Researcher: An exposed strand edge offers backbone hydrogen bonds that many sequences could make, so a binder also needs side chains that suit the surrounding surface. Here that edge belongs to a thioesterase superfamily protein from Verrucomicrobiota.

Target sequence: MITATTSIRVRFAETDAMGVVYHANYLPWCEVARLELIESIGLNYRNINEQGYHLPVLEEYLHYKFPAKYDDIVEIKATIKERPAVRVKIEYEMRANGRVLVAGYTVHAFVDSRGMPVKPPKEIAKKLLDAYDADAGAEKK

Starting binder, 79 residues: GLKEVDVSELEKYAKELAKVLGDVNKKPEDNKLFKDAEASVSIDENGEISAKMKGPDTNKFAEIFALAMKIKDILKQNQ

This is the structural model for those sequences.
Amino acid sequence: MITATTSIRVRFAETDAMGVVYHANYLPWCEVARLELIESIGLNYRNINEQGYHLPVLEEYLHYKFPAKYDDIVEIKATIKERPAVRVKIEYEMRANGRVLVAGYTVHAFVDSRGMPVKPPKEIAKKLLDAYDADAGAEKK
Amino acid sequence: GLKEVDVSELEKYAKELAKVLGDVNKKPEDNKLFKDAEASVSIDENGEISAKMKGPDTNKFAEIFALAMKIKDILKQNQ
Repeated sequence: MITATTSIRVRFAETDAMGVVYHANYLPWCEVARLELIESIGLNYRNINEQGYHLPVLEEYLHYKFPAKYDDIVEIKATIKERPAVRVKIEYEMRANGRVLVAGYTVHAFVDSRGMPVKPPKEIAKKLLDAYDADAGAEKK
Repeated sequence: GLKEVDVSELEKYAKELAKVLGDVNKKPEDNKLFKDAEASVSIDENGEISAKMKGPDTNKFAEIFALAMKIKDILKQNQ
């Protein structure tokens, strides 16, 4: 599997008058963690787009448990557990103060310039699968 | 027991949520990649929110999640 962790310090501008994080900020935090994950395996979204491919979101899921608050340090773990192909599922876990605040996932598809679902090109697929396969424990059944 | 103001606000947000869910669950007939657009949301007995959406409209997902949070906050104020 592929995993990366990002930490964000909650800023005042991200909170309401009571110091509680506005709900709309959890989705941008998923994006931050997703970008860190992609960069950690030697890819970036710009290079994928320059090759004529895009990664639209097909599905989103969030399970909200507890709010983040001003000045919390929120650790966001993004993980690809399922073997990536045309579709890539990324799971997220946001933690602060020793507990899970929010968990969820996004599902993406590689599409070409016509918007058609395609397997990622060989160079991108190799980076994804080499990183995924490097975790030998994730490949055992 | 909810207060009268809380009931009015709850109905407002529930109506807005139903509208957004209805907009998403109407199939986009001109987009074959996303024929099966679906959205759902729940608030469980512990006040935890689960929201899910299939389809390309992430702005709608943000709205669904936001409305569920507002509803949760009203319900929690009466515990």

How do they meet?

Modeller: Every structure and binding outcome here comes from computation, not measurement. The binder's second strand pairs with the target's backbone from L58 to Y64. Its second helix covers target H23, L27, L62 and Y64, and a loop reaches target L58 and P117.

Researcher: The first step is E48Q. Binder E48 hydrogen-bonds to target H63 and rests against K65. Does its charge matter?

Modeller: Predicted affinity is essentially unchanged, so the start remains the running best. Q48 keeps both contacts, and binder S50 gains a hydrogen bond to target H63. The charge seems dispensable.

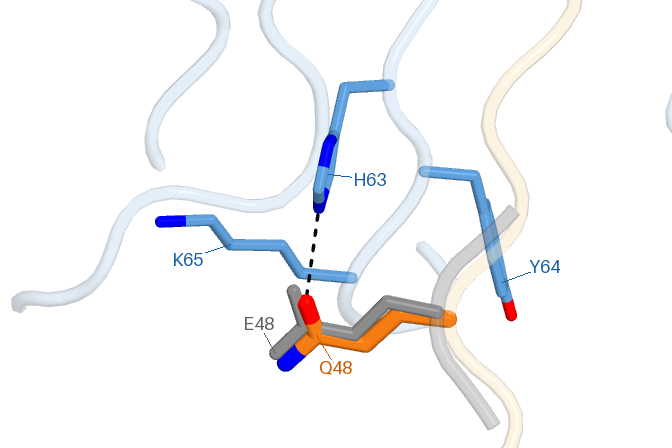
E48Q near target H63, Y64 and K65, with the old side chain gray, the new one orange and target residues blue. In every panel, a dashed line is a polar contact in that particular model; the text goes by what most predictions agree on, which may be fewer bonds.

Researcher: What about E48A+A51M+K52T+A62I? Besides E48's contacts, A51 pairs with target L62's backbone, K52 forms a salt bridge with target E59 and lies against Y61, and A62 grazes target L27.

Modeller: The predicted effect is strongly negative, and no reliable binding arrangement emerges. Losing polar contacts while adding bulk may be responsible, but the mutations cannot be separated.

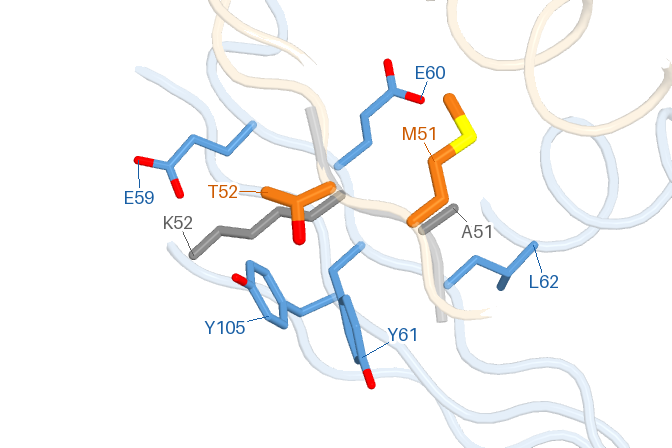
K52T and A51M with target E59, E60, Y61, L62 and Y105.

Researcher: And E48L+A62L, placing leucines at the binder positions facing target H63 and L27?

Modeller: Predicted affinity is far lower, with the binder's placement uncertain. Leucine cannot supply E48's side-chain hydrogen bond, though either mutation could be at fault.

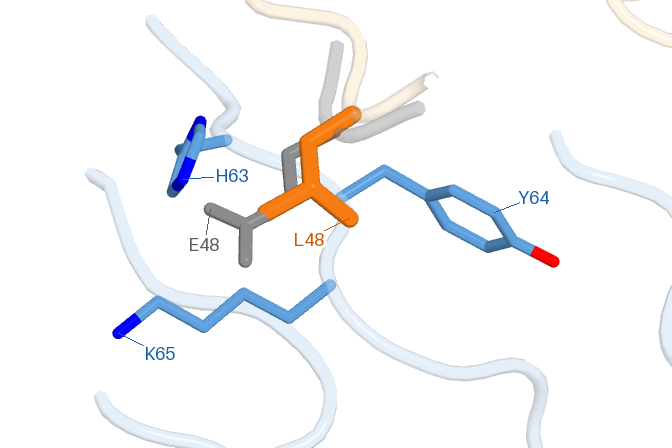
E48L beside target H63, Y64 and K65.

Researcher: F34V+G55S alters the binder's loops. F34 leans on target L58, and G55 hydrogen-bonds to that residue's backbone. What happens?

Modeller: The pair is computed to be favorable and becomes the running best. Both contacts survive, and binder T58 gains target V57, while binder S50 and K52 lose packing on target Y61 and E59, respectively. The loops may settle better, but neither mutation can take sole credit.

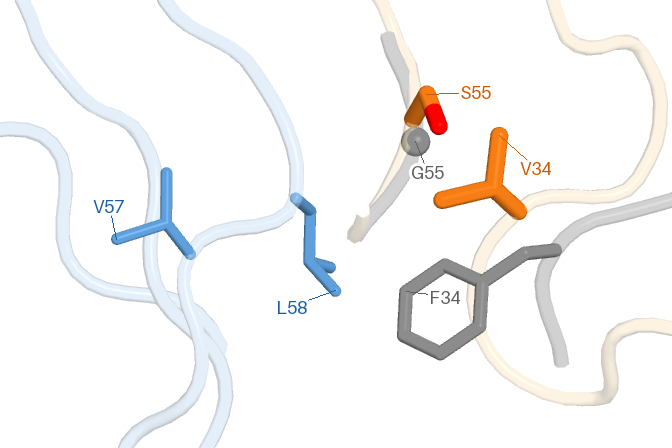
G55S and F34V near target V57 and L58.

Researcher: Next is L33F+I49M+A51L+P56E. L33 now sits against target L58, V111 and P117, with a backbone hydrogen bond to R87. I49 and A51 pair with target Y64 and L62, and binder P56 skims target V57 and L58.

Modeller: This is computed to be highly unfavorable, with no dependable pose. An aromatic ring may not fit leucine's niche, although the other mutations could also contribute.

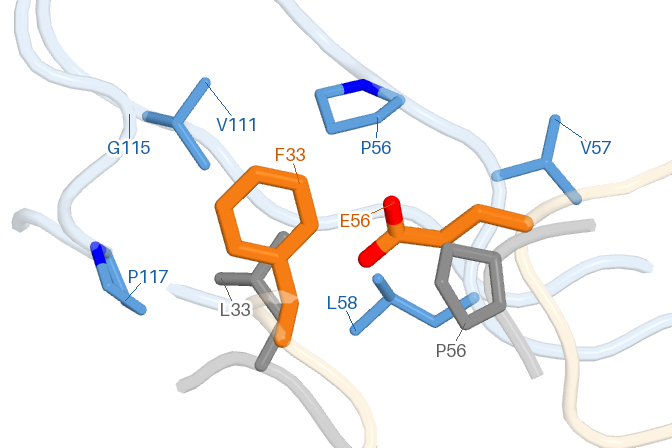
L33F and P56E with target P56, V57, L58, V111, G115 and P117.

Researcher: How does A51I fare alone, where the binder's backbone pairs with target L62?

Modeller: Predicted affinity is lower. The pairing holds, and binder S50 and K52 regain packing on target Y61 and E59. However, binder L33 loses target L58 and V111, and binder K32 loses target M116. In this background, gains along the strand appear to cost the loop its grip.

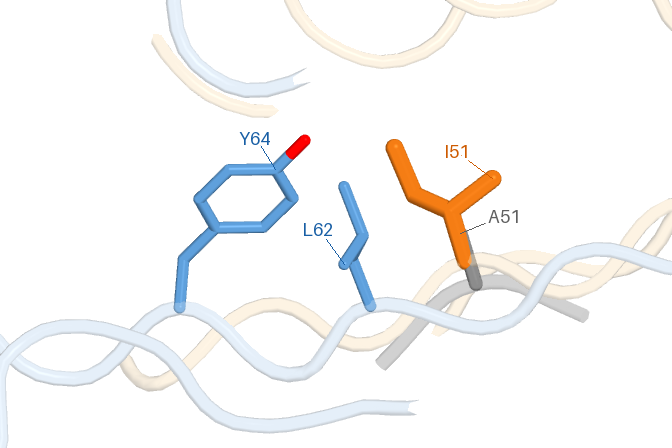
A51I beside target L62 and Y64.

Researcher: Then E48Y+K54A? E48 still bonds to target H63, while K54 only brushes target L58 and E59.

Modeller: The predicted effect is negative. Y48 lies against target H63, K65 and F66 but lacks the hydrogen bond. A54 meets target E59, and binder S50 bonds to target H63. Extra packing may be a poor substitute for E48's bond, or removing a lysine near an acidic residue may hurt.

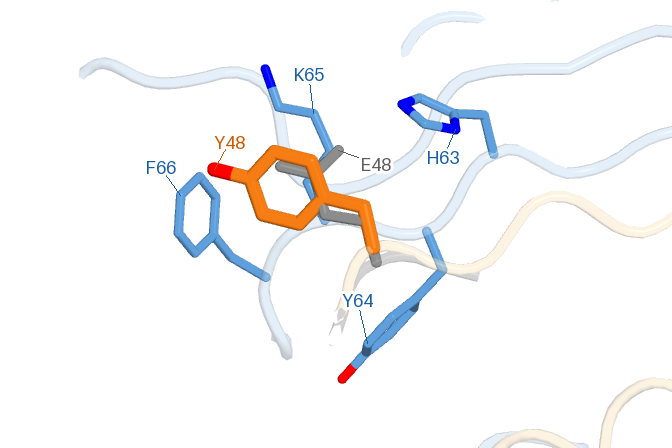
E48Y with target H63, Y64, K65 and F66.

Researcher: What of P56L? That binder proline makes only glancing contact with target V57 and L58.

Modeller: Predicted affinity is higher, making this the running best. L56 now nestles against target L58. The longer nonpolar side chain probably covers hydrophobic surface that proline hardly reached.

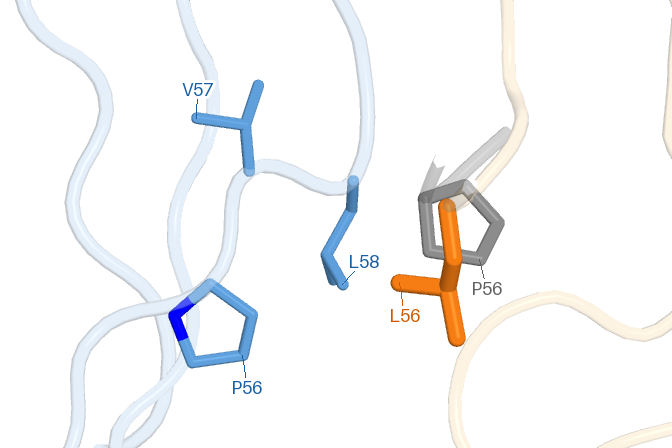
P56L near target P56, V57 and L58.

Researcher: Consider L33I+E48M+A62P+K70M. L33 occupies the patch of target L58, V111 and P117, E48 bonds to target H63, and A62 grazes target L27. K70 has no consistent partner.

Modeller: The combination is computed to be very unfavorable, and its pose is unresolved. Proline could disrupt the binder's helix, and isoleucine branches differently from leucine, but neither explanation is isolated.

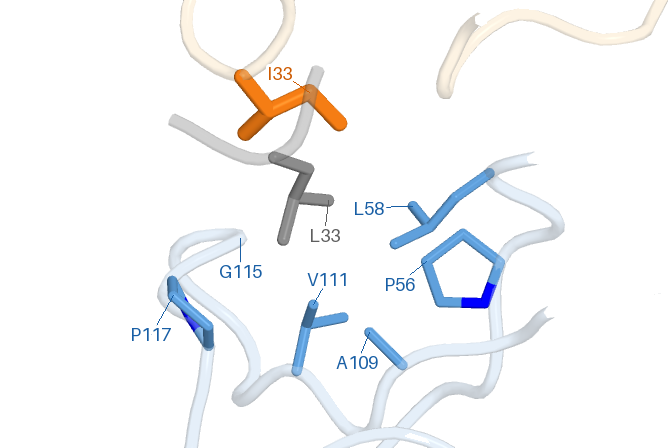
L33I, overlaid on the earlier design's pose, with target L58, V111 and P117.

Researcher: And E48S+A51I+F65R+A66P? Alongside the strand contacts of E48 and A51, F65 covers target H23, L62 and Y64, and A66 touches target H23.

Modeller: Predicted affinity is much lower. S48 loses its hydrogen bond, R65 loses target L62, and binder M69 leaves target H23 and Y64. New contacts, including I51 against target Y64, do not compensate. A charge and a proline probably unsettle the helix's nonpolar face.

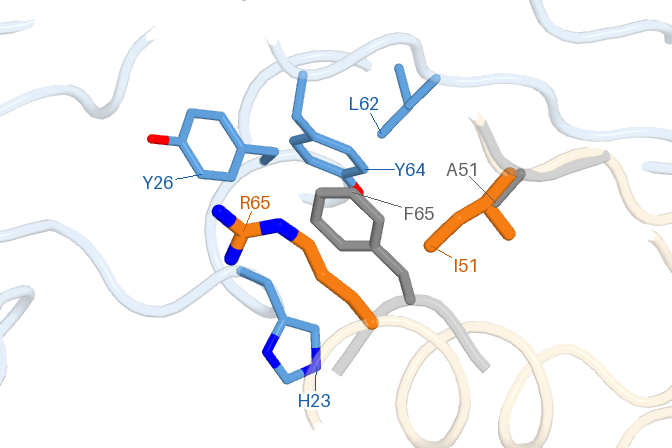
F65R and A51I with target H23, Y26, L62 and Y64.

Researcher: L33T+I49L changes the leucine against target L58, V111 and P117, and the isoleucine paired with target Y64. What follows?

Modeller: The predicted effect is sharply negative, leaving no trustworthy pose. Threonine may be too small and polar for that patch, while leucine favors strands less than isoleucine does. Either could matter.

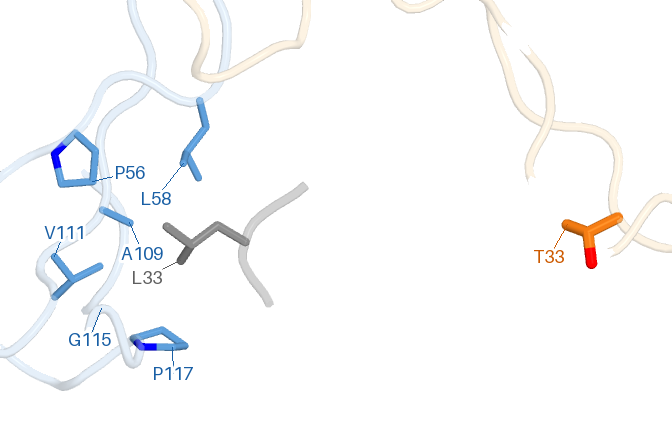
L33T, superimposed on the earlier design's pose, near target L58, V111 and P117.

Researcher: What about F61M+M69D in the binder's helix? F61 spans target L27, E60, Y61 and L62, and M69 rests on target H23 and Y64.

Modeller: These are computed to be strongly unfavorable. M61 reaches only target V57 and E60. D69 hydrogen-bonds to target H23 and A24 but gives up Y64, and binder F65 loses target H23. The new polar bonds apparently cannot replace broad nonpolar packing.

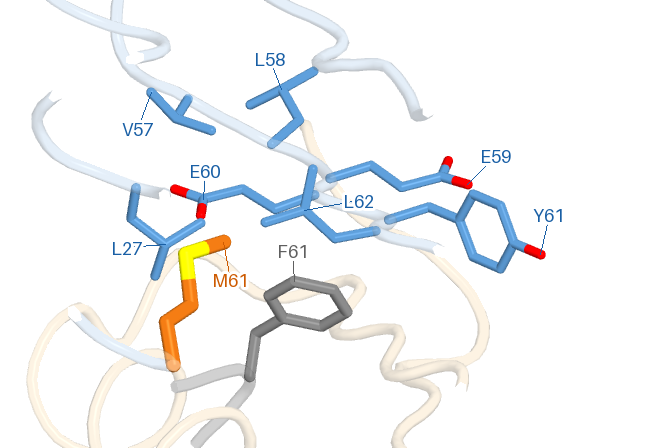
F61M with target L27, V57, E60, Y61 and L62.

Researcher: Now L33R+E48K+A62H+A66L. The original residues face, in order, the target's L58 patch, H63, L27 and H23.

Modeller: Predicted affinity is far lower, and no convincing complex forms. Arginine on a nonpolar patch, lysine beside target K65 and crowding along the helix are all possible causes.

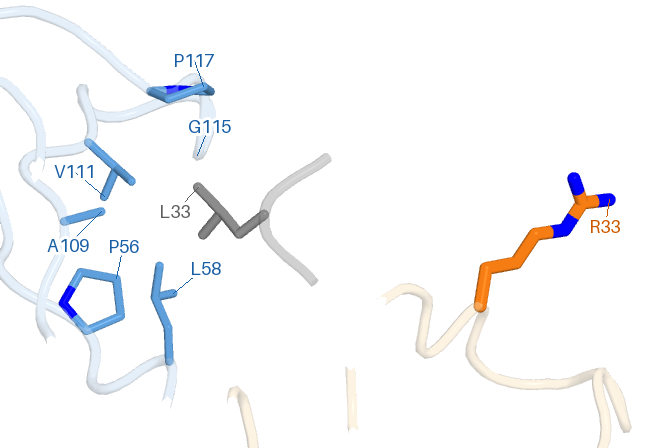
L33R, placed on the earlier design's pose, with target L58, V111 and P117.

Researcher: How about F61E alone, replacing the ring that lies across target L27, E60, Y61 and L62?

Modeller: The predicted effect is large and negative, with no well-defined pose. Glutamate removes the aromatic surface and would put a negative charge among the target's leucines, close to its E60. That likely explains the loss.

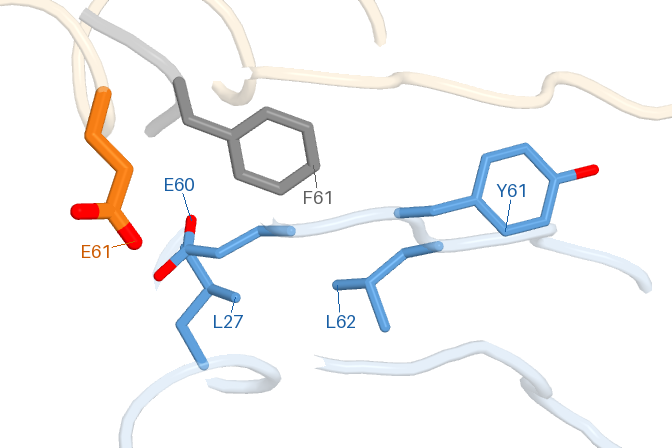
F61E near target L27, E60, Y61 and L62.

Researcher: And E38S+S50D+A51I+A62K? E38 has no lasting target contact, and S50 skims target Y61, L62 and H63. A51 pairs with target L62, and A62 grazes target L27.

Modeller: The predicted effect is positive, and this becomes the running best. D50 hydrogen-bonds to target Y61 and lies against both Y61 and H63. K62 meets target L27, perhaps through its hydrocarbon stem. I51 keeps the backbone pairing, and S38 has no steady contact. Since A51I was unfavorable alone in an earlier background, the new contacts may offset it, or its effect may depend on context.

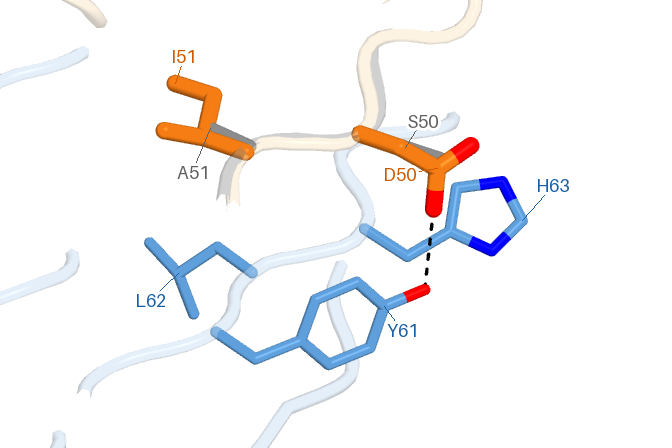
S50D and A51I with target Y61, L62 and H63.

Researcher: What does E4P do? E4 is in the binder's first helix, with no steady target contact.

Modeller: The predicted effect is neutral, and the running best stands. P4 likewise has no partner, consistent with a position away from the interface.

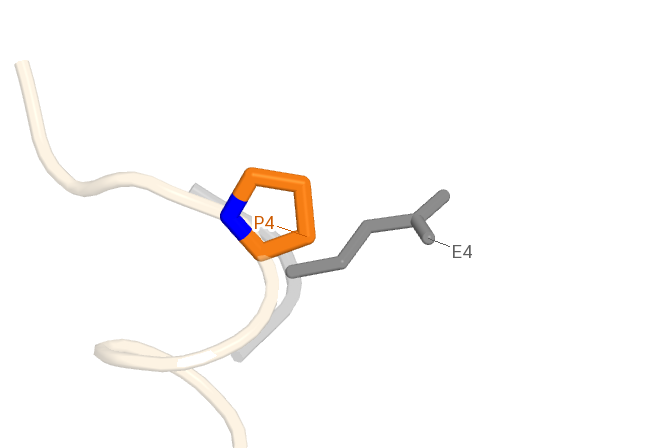
E4P, with no target residue close enough to be drawn.

Researcher: Which design is best overall?

Modeller: The one carrying F34V+E38S+S50D+A51I+G55S+P56L+A62K. Its predicted affinity is much higher than the start's, and its interface is modelled with confidence.

Its sequence: GLKEVDVSELEKYAKELAKVLGDVNKKPEDNKLVKDASASVSIDENGEIDIKMKSLDTNKFKEIFALAMKIKDILKQNQ

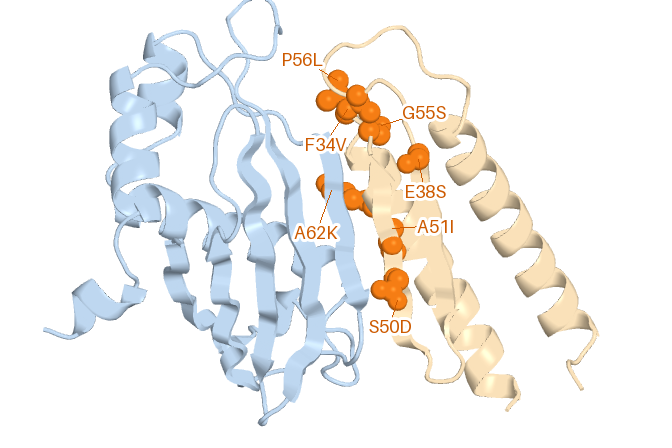
The final complex, with the target pale blue, the binder pale orange and side chains differing from the start as orange spheres.

Researcher: So what does this target want from a binder?

Modeller: The predictions favor a strand whose positions 49, 51, 53 and 55 pair with target Y64, L62, E60 and L58, flanked by nonpolar packing. On the helix, they favor aromatic F61 and F65, with A66 and M69, covering target L27, L62, H23 and Y64. In the loops, they favor L33, V34 and L56 around target L58. The evidence is cleanest for F61 and L56, since L33 only ever changes alongside other residues.

Near target H63 and Y61, they favor hydrogen-bonding side chains: glutamate or glutamine at binder position 48, and aspartate at 50, which arrives together with K62 and its contact with target L27. They argue against charge at binder position 61 and, less directly, against replacing L33, putting proline in the contacting helix, or trading that helix's nonpolar packing for polar contacts.